Client: The target is a DUF4468 domain-containing protein from Cytophagales.

Target sequence: MKKSINLILCLFLITGISMAQEFPSQVWHPGKVFLTSGQMSEGKVKYDLDANVVLVQTNTVETYSSASITYFEIFDEVYGGIRTFYSLPYALNSDYKTPIFFEVLTEGEDITLLCREFITTDNRGYNSYAMRGMYMNPMWGMPMMGRGFSRLDFNFYFLQDQKIYKYNQKKSVLLKEIMDDKSSEMKLYMRKHKLSHDKRGDLLRITAYYNQLKSNS

Starting minibinder: GLRAEYFAVKAEYLEKLKEHFLKNDTLSPELIRAHNQFQEVYRSTDGNPSDDDMRELIAIRRRIIELVA

Backbone model:
């Protein structure tokens, strides 16, 4: 009995480790979905930003579209904190606005930083000569790279004056167009702390500091 | 040492914050501010905190543990 319990526990831990390659959108998180009706649905939450839907598992699985959701929160155990997503009108791939999920990275009175994560595949390490060799000569075509590697990446957006615009991740745009009224202060801050204009965490710090400067002036 | 304290505080923080999140519909303004400070530090480390980052995260996480106690 005791040995069998320990084996079962070890199998759960191993299985959990094996799932470490899963991205946040592929995992069920403890979460809360706040609906436009004013109701709240709480359970295990899995989001799909491409489809702009959220699944909520309680006793059953229910699907909510971004049109039905004001915002949702998840407890992301890998990140180790609460992540917040809003449904906001935005013209993502068309000329007209639809409800689109955005993650809120930092919120301020003047400017809010939003992002949309996506999964991308780097096939550049995937050698076409090796693939051909696998067909003709298994030893020559040993899996140098049997498949591409997936990674998590982000598009960034700023919300200002009730308008969302996509950040093209260029430093000159950040400093000379978005934060132009504090450009010198922001340049100094980024240099002092070695902050990059296009890394998620660094951009969060940059935006938070900009909002601090604006509230003090 | 520092690493042992960092991981011990992290473990308690995760348990306490998750429990509080599940028990409450909303978070207090003070807890939201502390969590924002956590995000500012943690997300800039990309999972590889320096010793100074570890000390800062320990302090922020201890504060959050107190706020949700």
């Amino acid at each position: 009995m005791k040995k069998s319990i320990n084996l079962i526990l070890c199998l759960f831990l191993i299985t959990g480790i094996s799932m470490a390659q899963e991205f946040p959108s592929q995992v069920w998180h403890p979460g809360k979905v706040f609906l436009t009706s004013g109701q709240m649905s709480e359970g295990k939450v899995k989001y799909d930003l491409d489809a702009n839907v959220v699944l909520v598992q309680t006793n059953t699985v229910e699907t909510y579209s971004s049109a039905s959701i004001t915002y949702f929160e998840i407890f992301d155990e890998v990140y180790g904190g609460i992540r917040t997503f809003y449904s906001l009108p935005y013209a993502l791939n068309s000329d007209y606005k639809t409800p689109i999920f955005f993650e809120v990275l930092t919120e301020g009175e003047d400017i809010t930083l939003l992002c949309r994560e996506f999964i991308t595949t780097d096939n550049r390490g995937y050698n076409s000569y090796a693939m051909r060799g696998m067909y003709m000569n298994p030893m020559w075509g040993m899996p140098m790279m049997g498949r591409g590697f997936s990674r998590l990446d982000f598009n960034f957006y700023f919300l200002q004056d009730q308008k969302i615009y996509k950040y093209n991740q260029k430093k000159s745009v950040l400093l000379k167009e978005i934060m132009d009224d504090k450009s010198s202060e922001m340049k100094l801050y980024m240099r002092k702390h070695k902050l990059s204009h296009d890394k998620r965490g660094d951009l969060l710090r940059i935006t938070a500091y900009y909002n601090q400067l604006k509230s003090n002036s | 040492g520092l690493r042992a304290e960092y991981f011990a505080v992290k473990a308690e923080y995760l348990e306490k914050l998750k429990e509080h999140f599940l028990k409450n519909d909303t978070l207090s303004p003070e807890l939201i501010r502390a969590h924002n400070q956590f995000q500012e530090v943690y997300r800039s480390t990309d999972g590889n905190p320096s010793d100074d980052d570890m000390r800062e995260l320990i302090a922020i996480r201890r504060r959050i543990i107190e706020l949700v106690a």

Consultant: Every structure and every effect on binding here is a computational prediction, not a measurement.

Client: What does H35W do in the binder's second helix?

Consultant: It is predicted to destabilize the complex severely. His35 rests against the target's Ile82 and hydrogen-bonds to its backbone. With tryptophan, no reliable binding arrangement emerges, perhaps because the double ring is too bulky.

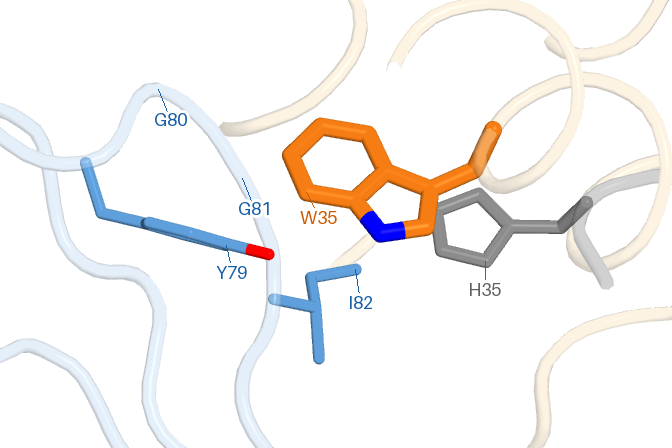
H35W beside target Tyr79 through Ile82, with the old side chain gray, the new one orange and target residues blue. Only one of the repeated predictions is pictured each time, with dashes for its possible hydrogen bonds; the discussion ignores those that don't recur across predictions.

Client: And F21I, in the first helix?

Consultant: It is predicted to be very harmful. Phe21 covers a broad target patch: Pro30 through Lys32, Glu73 through Phe75, and Ile82. The variant cannot be placed with confidence, suggesting that a smaller, branched side chain cannot replace the ring.

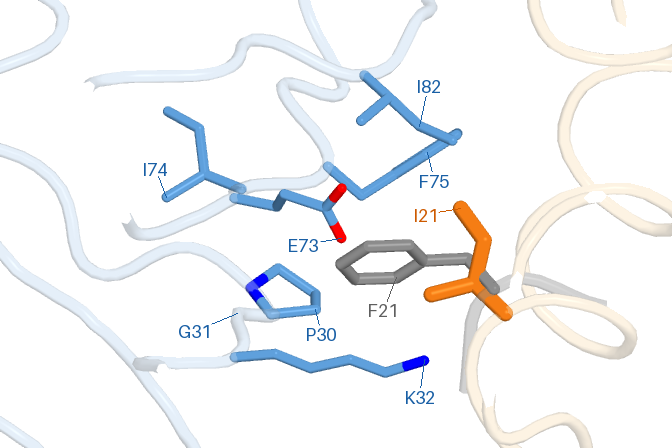
F21I laid onto the earlier design's pose, near target Pro30, Lys32, Phe75 and Ile82.

Client: What about D25Y, in the loop between those helices?

Consultant: It is predicted to be harmful. Asp25 sits near the target's similarly charged Glu42, whereas tyrosine touches target Phe34 and Met40. Contacts also shift along the binder's second helix, but none of this clearly explains the setback.

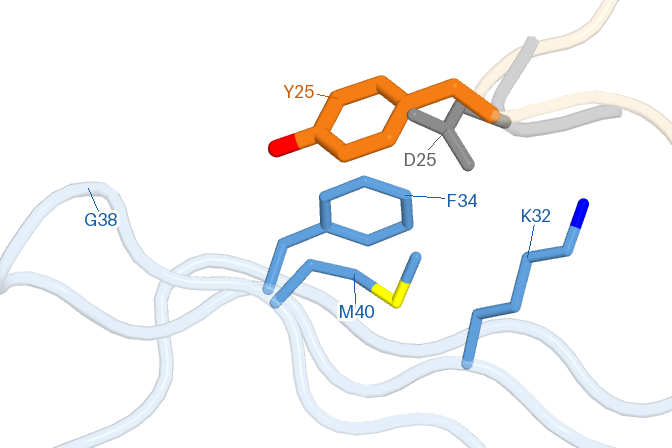
D25Y with target Lys32, Phe34 and Met40.

Client: How does E40D fare in the second helix?

Consultant: Strong destabilization is predicted. Glu40 lies against the target's Ala208, and with aspartate the binder's placement becomes uncertain. The charge is unchanged, so shorter reach or aspartate's weaker tendency to form helices may be responsible.

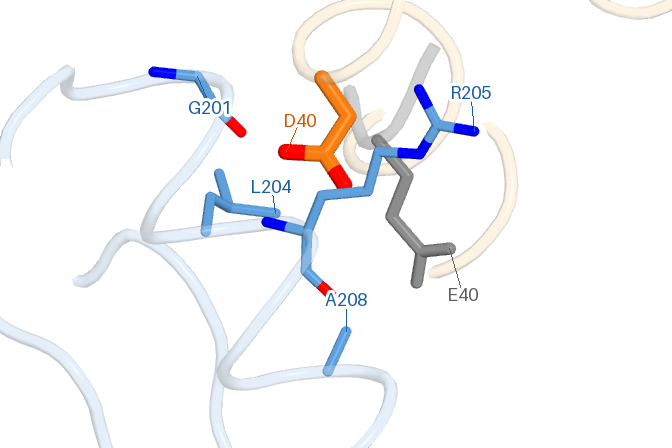
E40D with target Leu204, Arg205 and Ala208.

Client: Back in the loop, what does D25T do?

Consultant: It is predicted to stabilize the complex and is carried forward. Like tyrosine, threonine removes the charge near target Glu42 and touches Phe34. It also makes a backbone hydrogen bond with target Lys32, so a compact residue may seat this loop better.

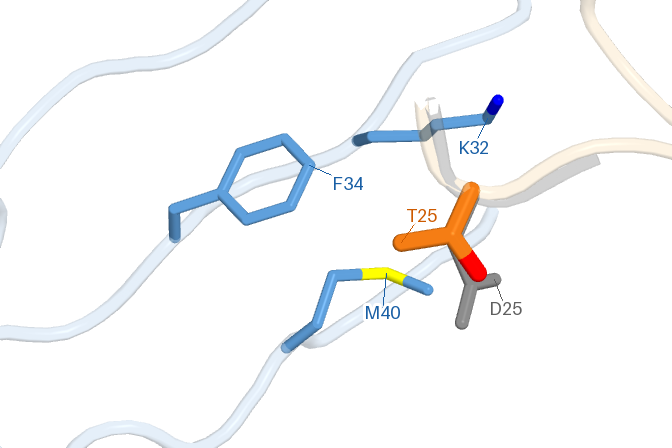
D25T with target Lys32, Phe34 and Met40.

Client: And D46L, in the loop after the second helix?

Consultant: Against the best design so far, it is predicted to be very harmful. Asp46 forms a salt bridge with target Lys199, while leucine finds no lasting partner. Beyond the lost bridge, a greasy side chain may suit this loop poorly.

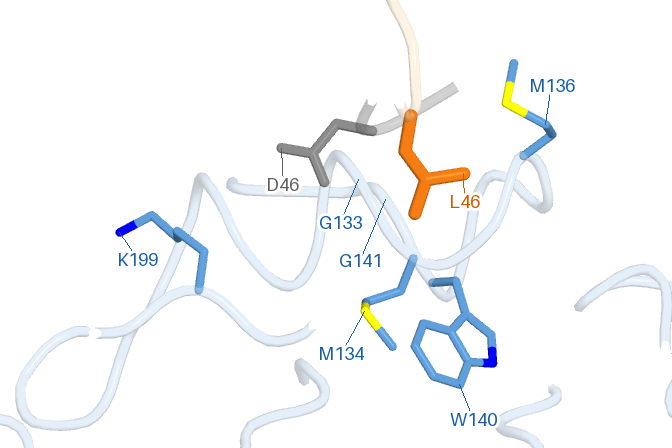
D46L with target Met134, Trp140 and Lys199.

Client: What happens with R43Q, in the second helix?

Consultant: This mutation is predicted to be helpful, and it joins D25T. Arg43 contacts only the target's Tyr79. Glutamine keeps the hydrogen bond to that residue's backbone, adds one to target Arg200 and leans on Leu204. A neutral amide is plausibly a better neighbor for Arg200 than another positive charge.

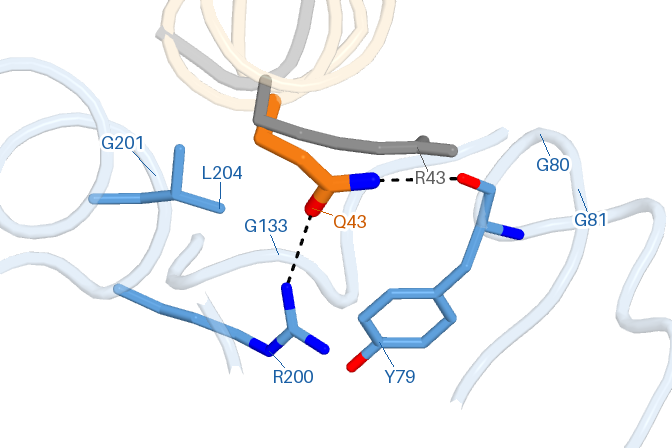
R43Q with target Tyr79, Arg200 and Leu204.

Client: How about L17R, in the first helix?

Consultant: It is predicted to destabilize the complex greatly. Leu17 touches target Phe75 and Ile82, but arginine keeps only Phe75. The binder's Leu27 and His35 also lose Ile82, suggesting that a charge disrupts this hydrophobic cluster.

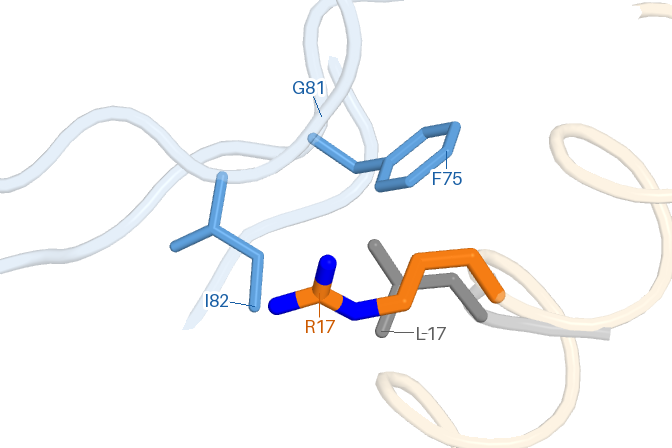
L17R with target Phe75, Gly81 and Ile82.

Client: What of the loop mutations L27F+D46N?

Consultant: Together they are predicted to be harmless, without a gain, so neither is kept. Phe27 touches target Ile82 as leucine does. Asn46 gives up the salt bridge to target Lys199, which suggests that the bridge is dispensable, at least in this pairing.

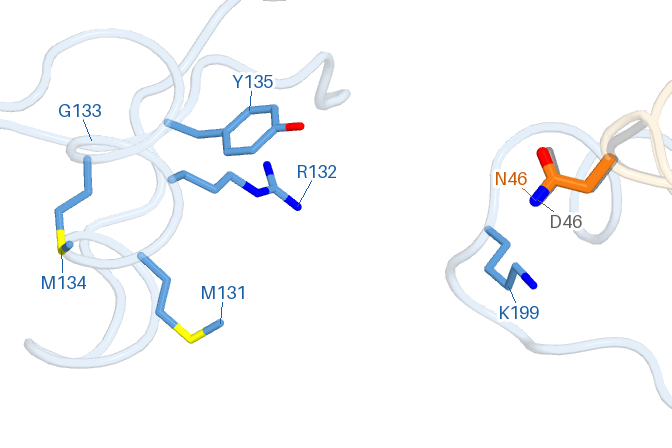
D46N with target Gly133, Met134 and Lys199.

Client: And E40L, in the second helix?

Consultant: Predicted stability is about the same, and Glu40 stays. Leucine keeps the contact with target Ala208 and trades Leu204 for Arg205. Considering aspartate's result, packing or helix preference seems more important here than charge.

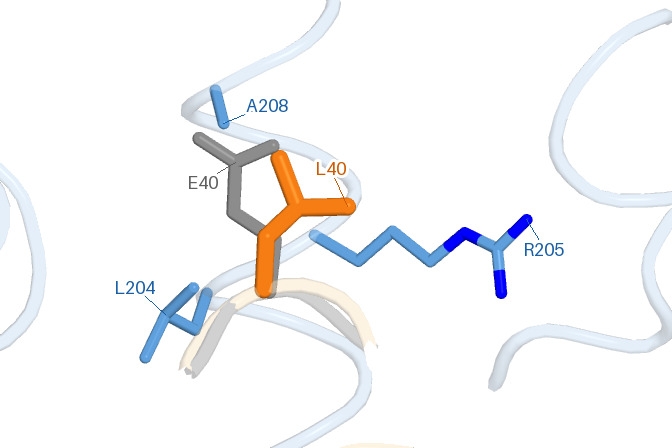
E40L with target Leu204, Arg205 and Ala208.

Client: What does Y13E+L17F do in the first helix?

Consultant: The pair is predicted to be neutral and is not adopted. Glu13 loses tyrosine's hydrogen bond to the backbone of target Gly80. Phe17 retains target Phe75 and Ile82, so another large hydrophobic residue appears acceptable there.

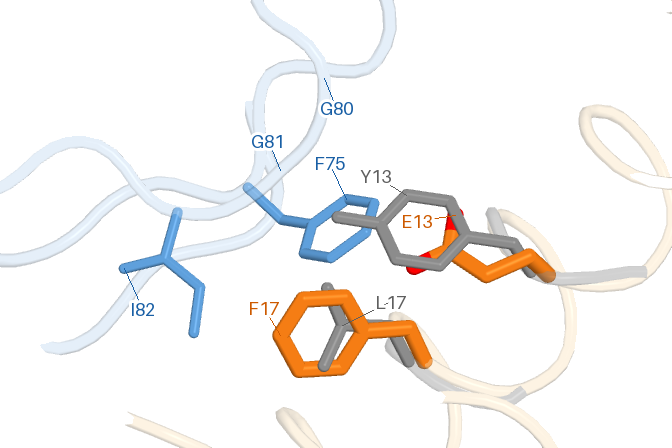
Y13E+L17F with target Phe75, Gly80 and Ile82.

Client: And F21E+Y42L, in the first and second helices?

Consultant: A large destabilization is predicted, with no dependable pose. Glutamate replaces the binder's broadly packed Phe21 with a charge, while leucine replaces Tyr42, which hydrogen-bonds to the backbone of target Val78 and touches Tyr79 and Gly80. Either mutation could be responsible.

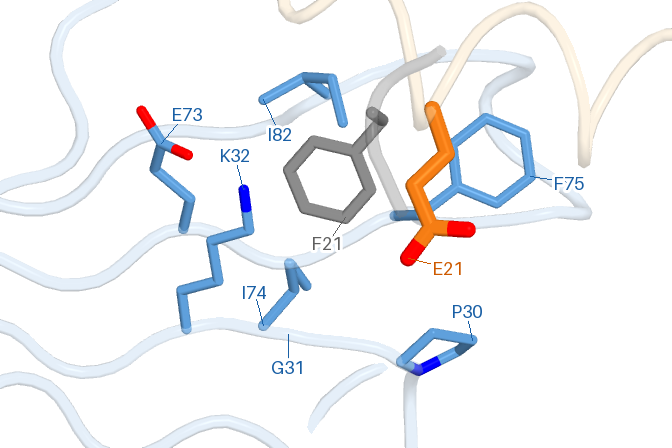
F21E with target Lys32, Glu73, Phe75 and Ile82.

Client: How does Q43H compare with the best design so far?

Consultant: It is predicted to be harmful. Histidine touches and hydrogen-bonds to target Tyr79, but loses glutamine's links to the Tyr79 backbone, Arg200 and Leu204. The stiffer ring may be unable to span both parts of the target.

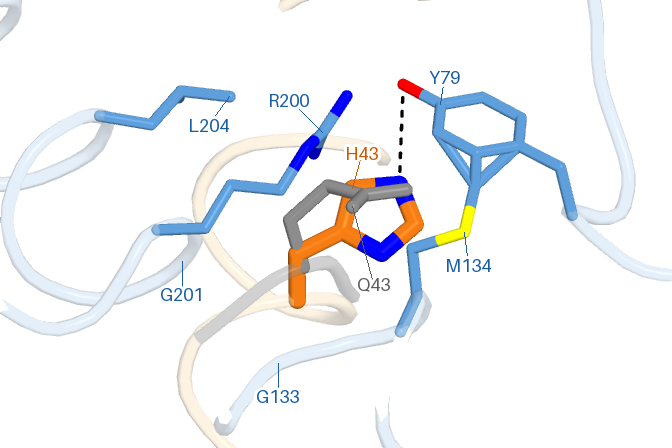
Q43H with target Tyr79, Met134, Arg200 and Leu204.

Client: What about H35Y+N48D?

Consultant: The pair is predicted to be harmless but no better, and is left out. Tyr35 preserves histidine's packing and hydrogen bond at target Ile82. Binder loop position 48 makes no lasting contact either way.

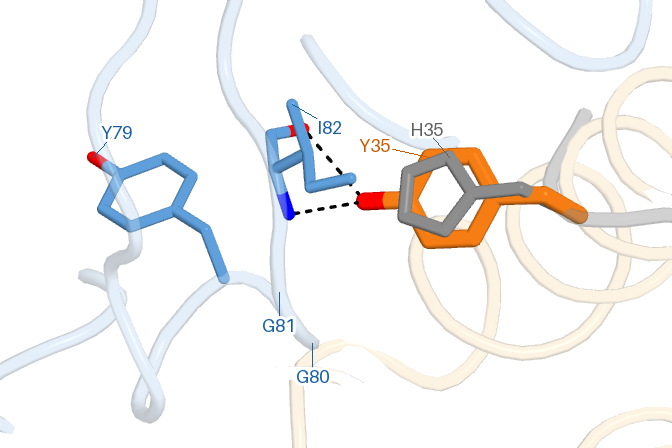
H35Y with target Tyr79 through Ile82.

Client: What happens with K18F+Q43H?

Consultant: This variant is predicted to be highly harmful, and its binding geometry is unresolved. Lys18, in the binder's first helix, ordinarily lies against target Phe75. Since Q43H alone costs less, K18F probably adds damage in this combination.

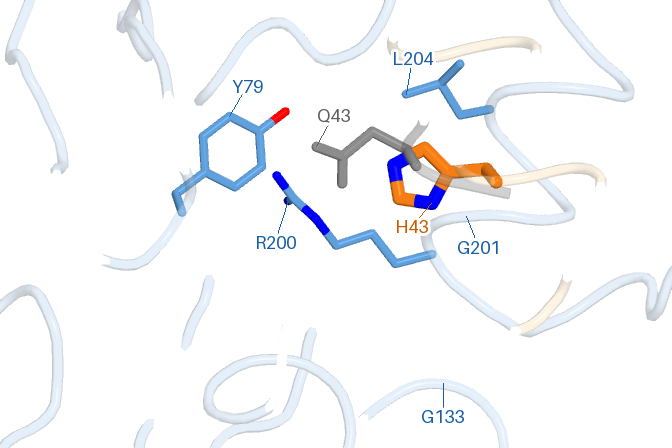
Q43H with target Tyr79, Arg200 and Leu204.

Client: And H35F+Q39N, in the second helix?

Consultant: They are predicted to destabilize the complex sharply, leaving no convincing pose. His35 and Gln39 hydrogen-bond to the target backbone at Ile82 and Tyr79, respectively. Phenylalanine lacks a polar group and asparagine is shorter, so both bonds may suffer, though the effects cannot be separated.

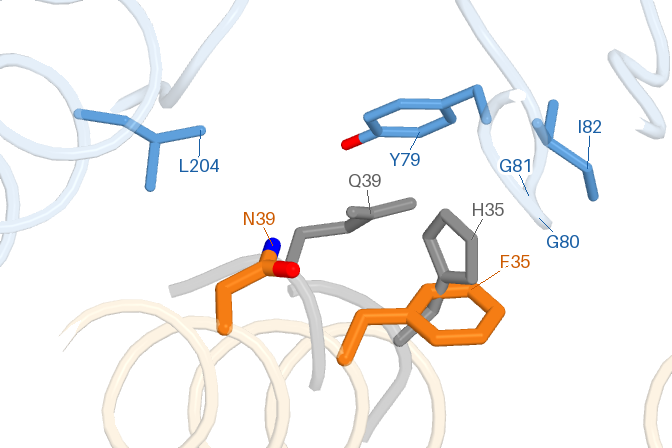
H35F+Q39N with target Tyr79, Ile82 and Leu204.

Client: What does L17S do in the first helix?

Consultant: Considerable harm is predicted. Serine still touches target Phe75, but both it and the binder's His35 lose Ile82. The resemblance to arginine's result suggests that this position needs hydrophobic bulk.

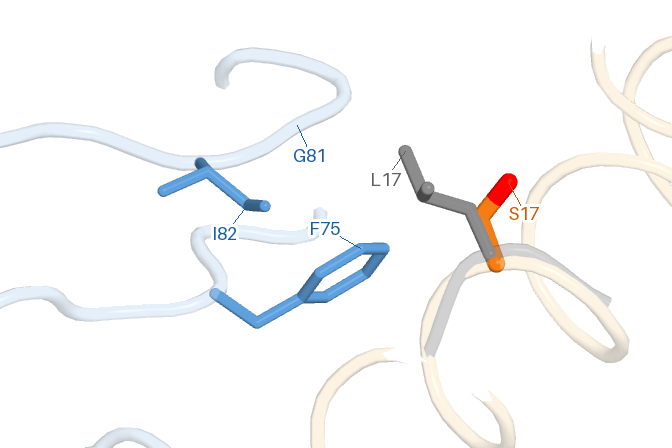
L17S with target Phe75, Gly81 and Ile82.

Client: How does F21W+F38H fare?

Consultant: The pair is predicted to stabilize the complex and is kept. In the first helix, Trp21 preserves phenylalanine's contacts and adds a hydrogen bond to target Glu73. In the second, His38 touches target Gly80 just as Phe38 does. The new bond is a plausible contributor, but neither mutation is assessed alone.

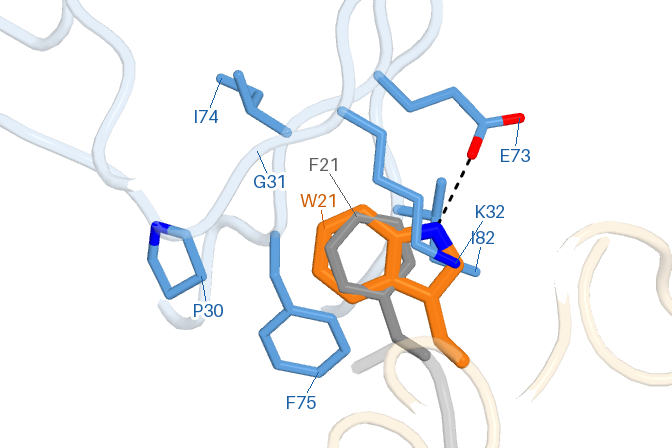
F21W with target Lys32, Glu73, Phe75 and Ile82.

Client: Which design comes out best overall?

Consultant: The one carrying F21W+D25T+F38H+R43Q, whose complex is confidently modelled and predicted to be far more stable than the starting one.

Final sequence: GLRAEYFAVKAEYLEKLKEHWLKNTTLSPELIRAHNQHQEVYQSTDGNPSDDDMRELIAIRRRIIELVA

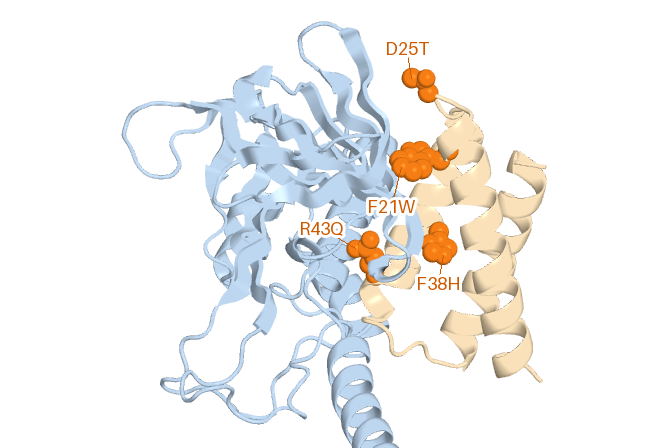
The whole final complex, with the target pale blue, the binder pale orange and side chains that differ from the start as orange spheres.

Client: What does this target want from a binder?

Consultant: The predictions favor a large aromatic residue at binder position 21 and hydrophobic bulk at 17, covering the patch around target Phe75 and Ile82. They favor a single ring capable of hydrogen bonding at 35, a compact neutral residue at 25, and glutamine at 43 to link target Tyr79 and Arg200. Binder position 40 accepts glutamate or leucine, and 46 appears to prefer a small polar residue. The predictions argue against isoleucine at 21, arginine or serine at 17, tyrosine at 25, tryptophan at 35, aspartate at 40, histidine at 43 and leucine at 46.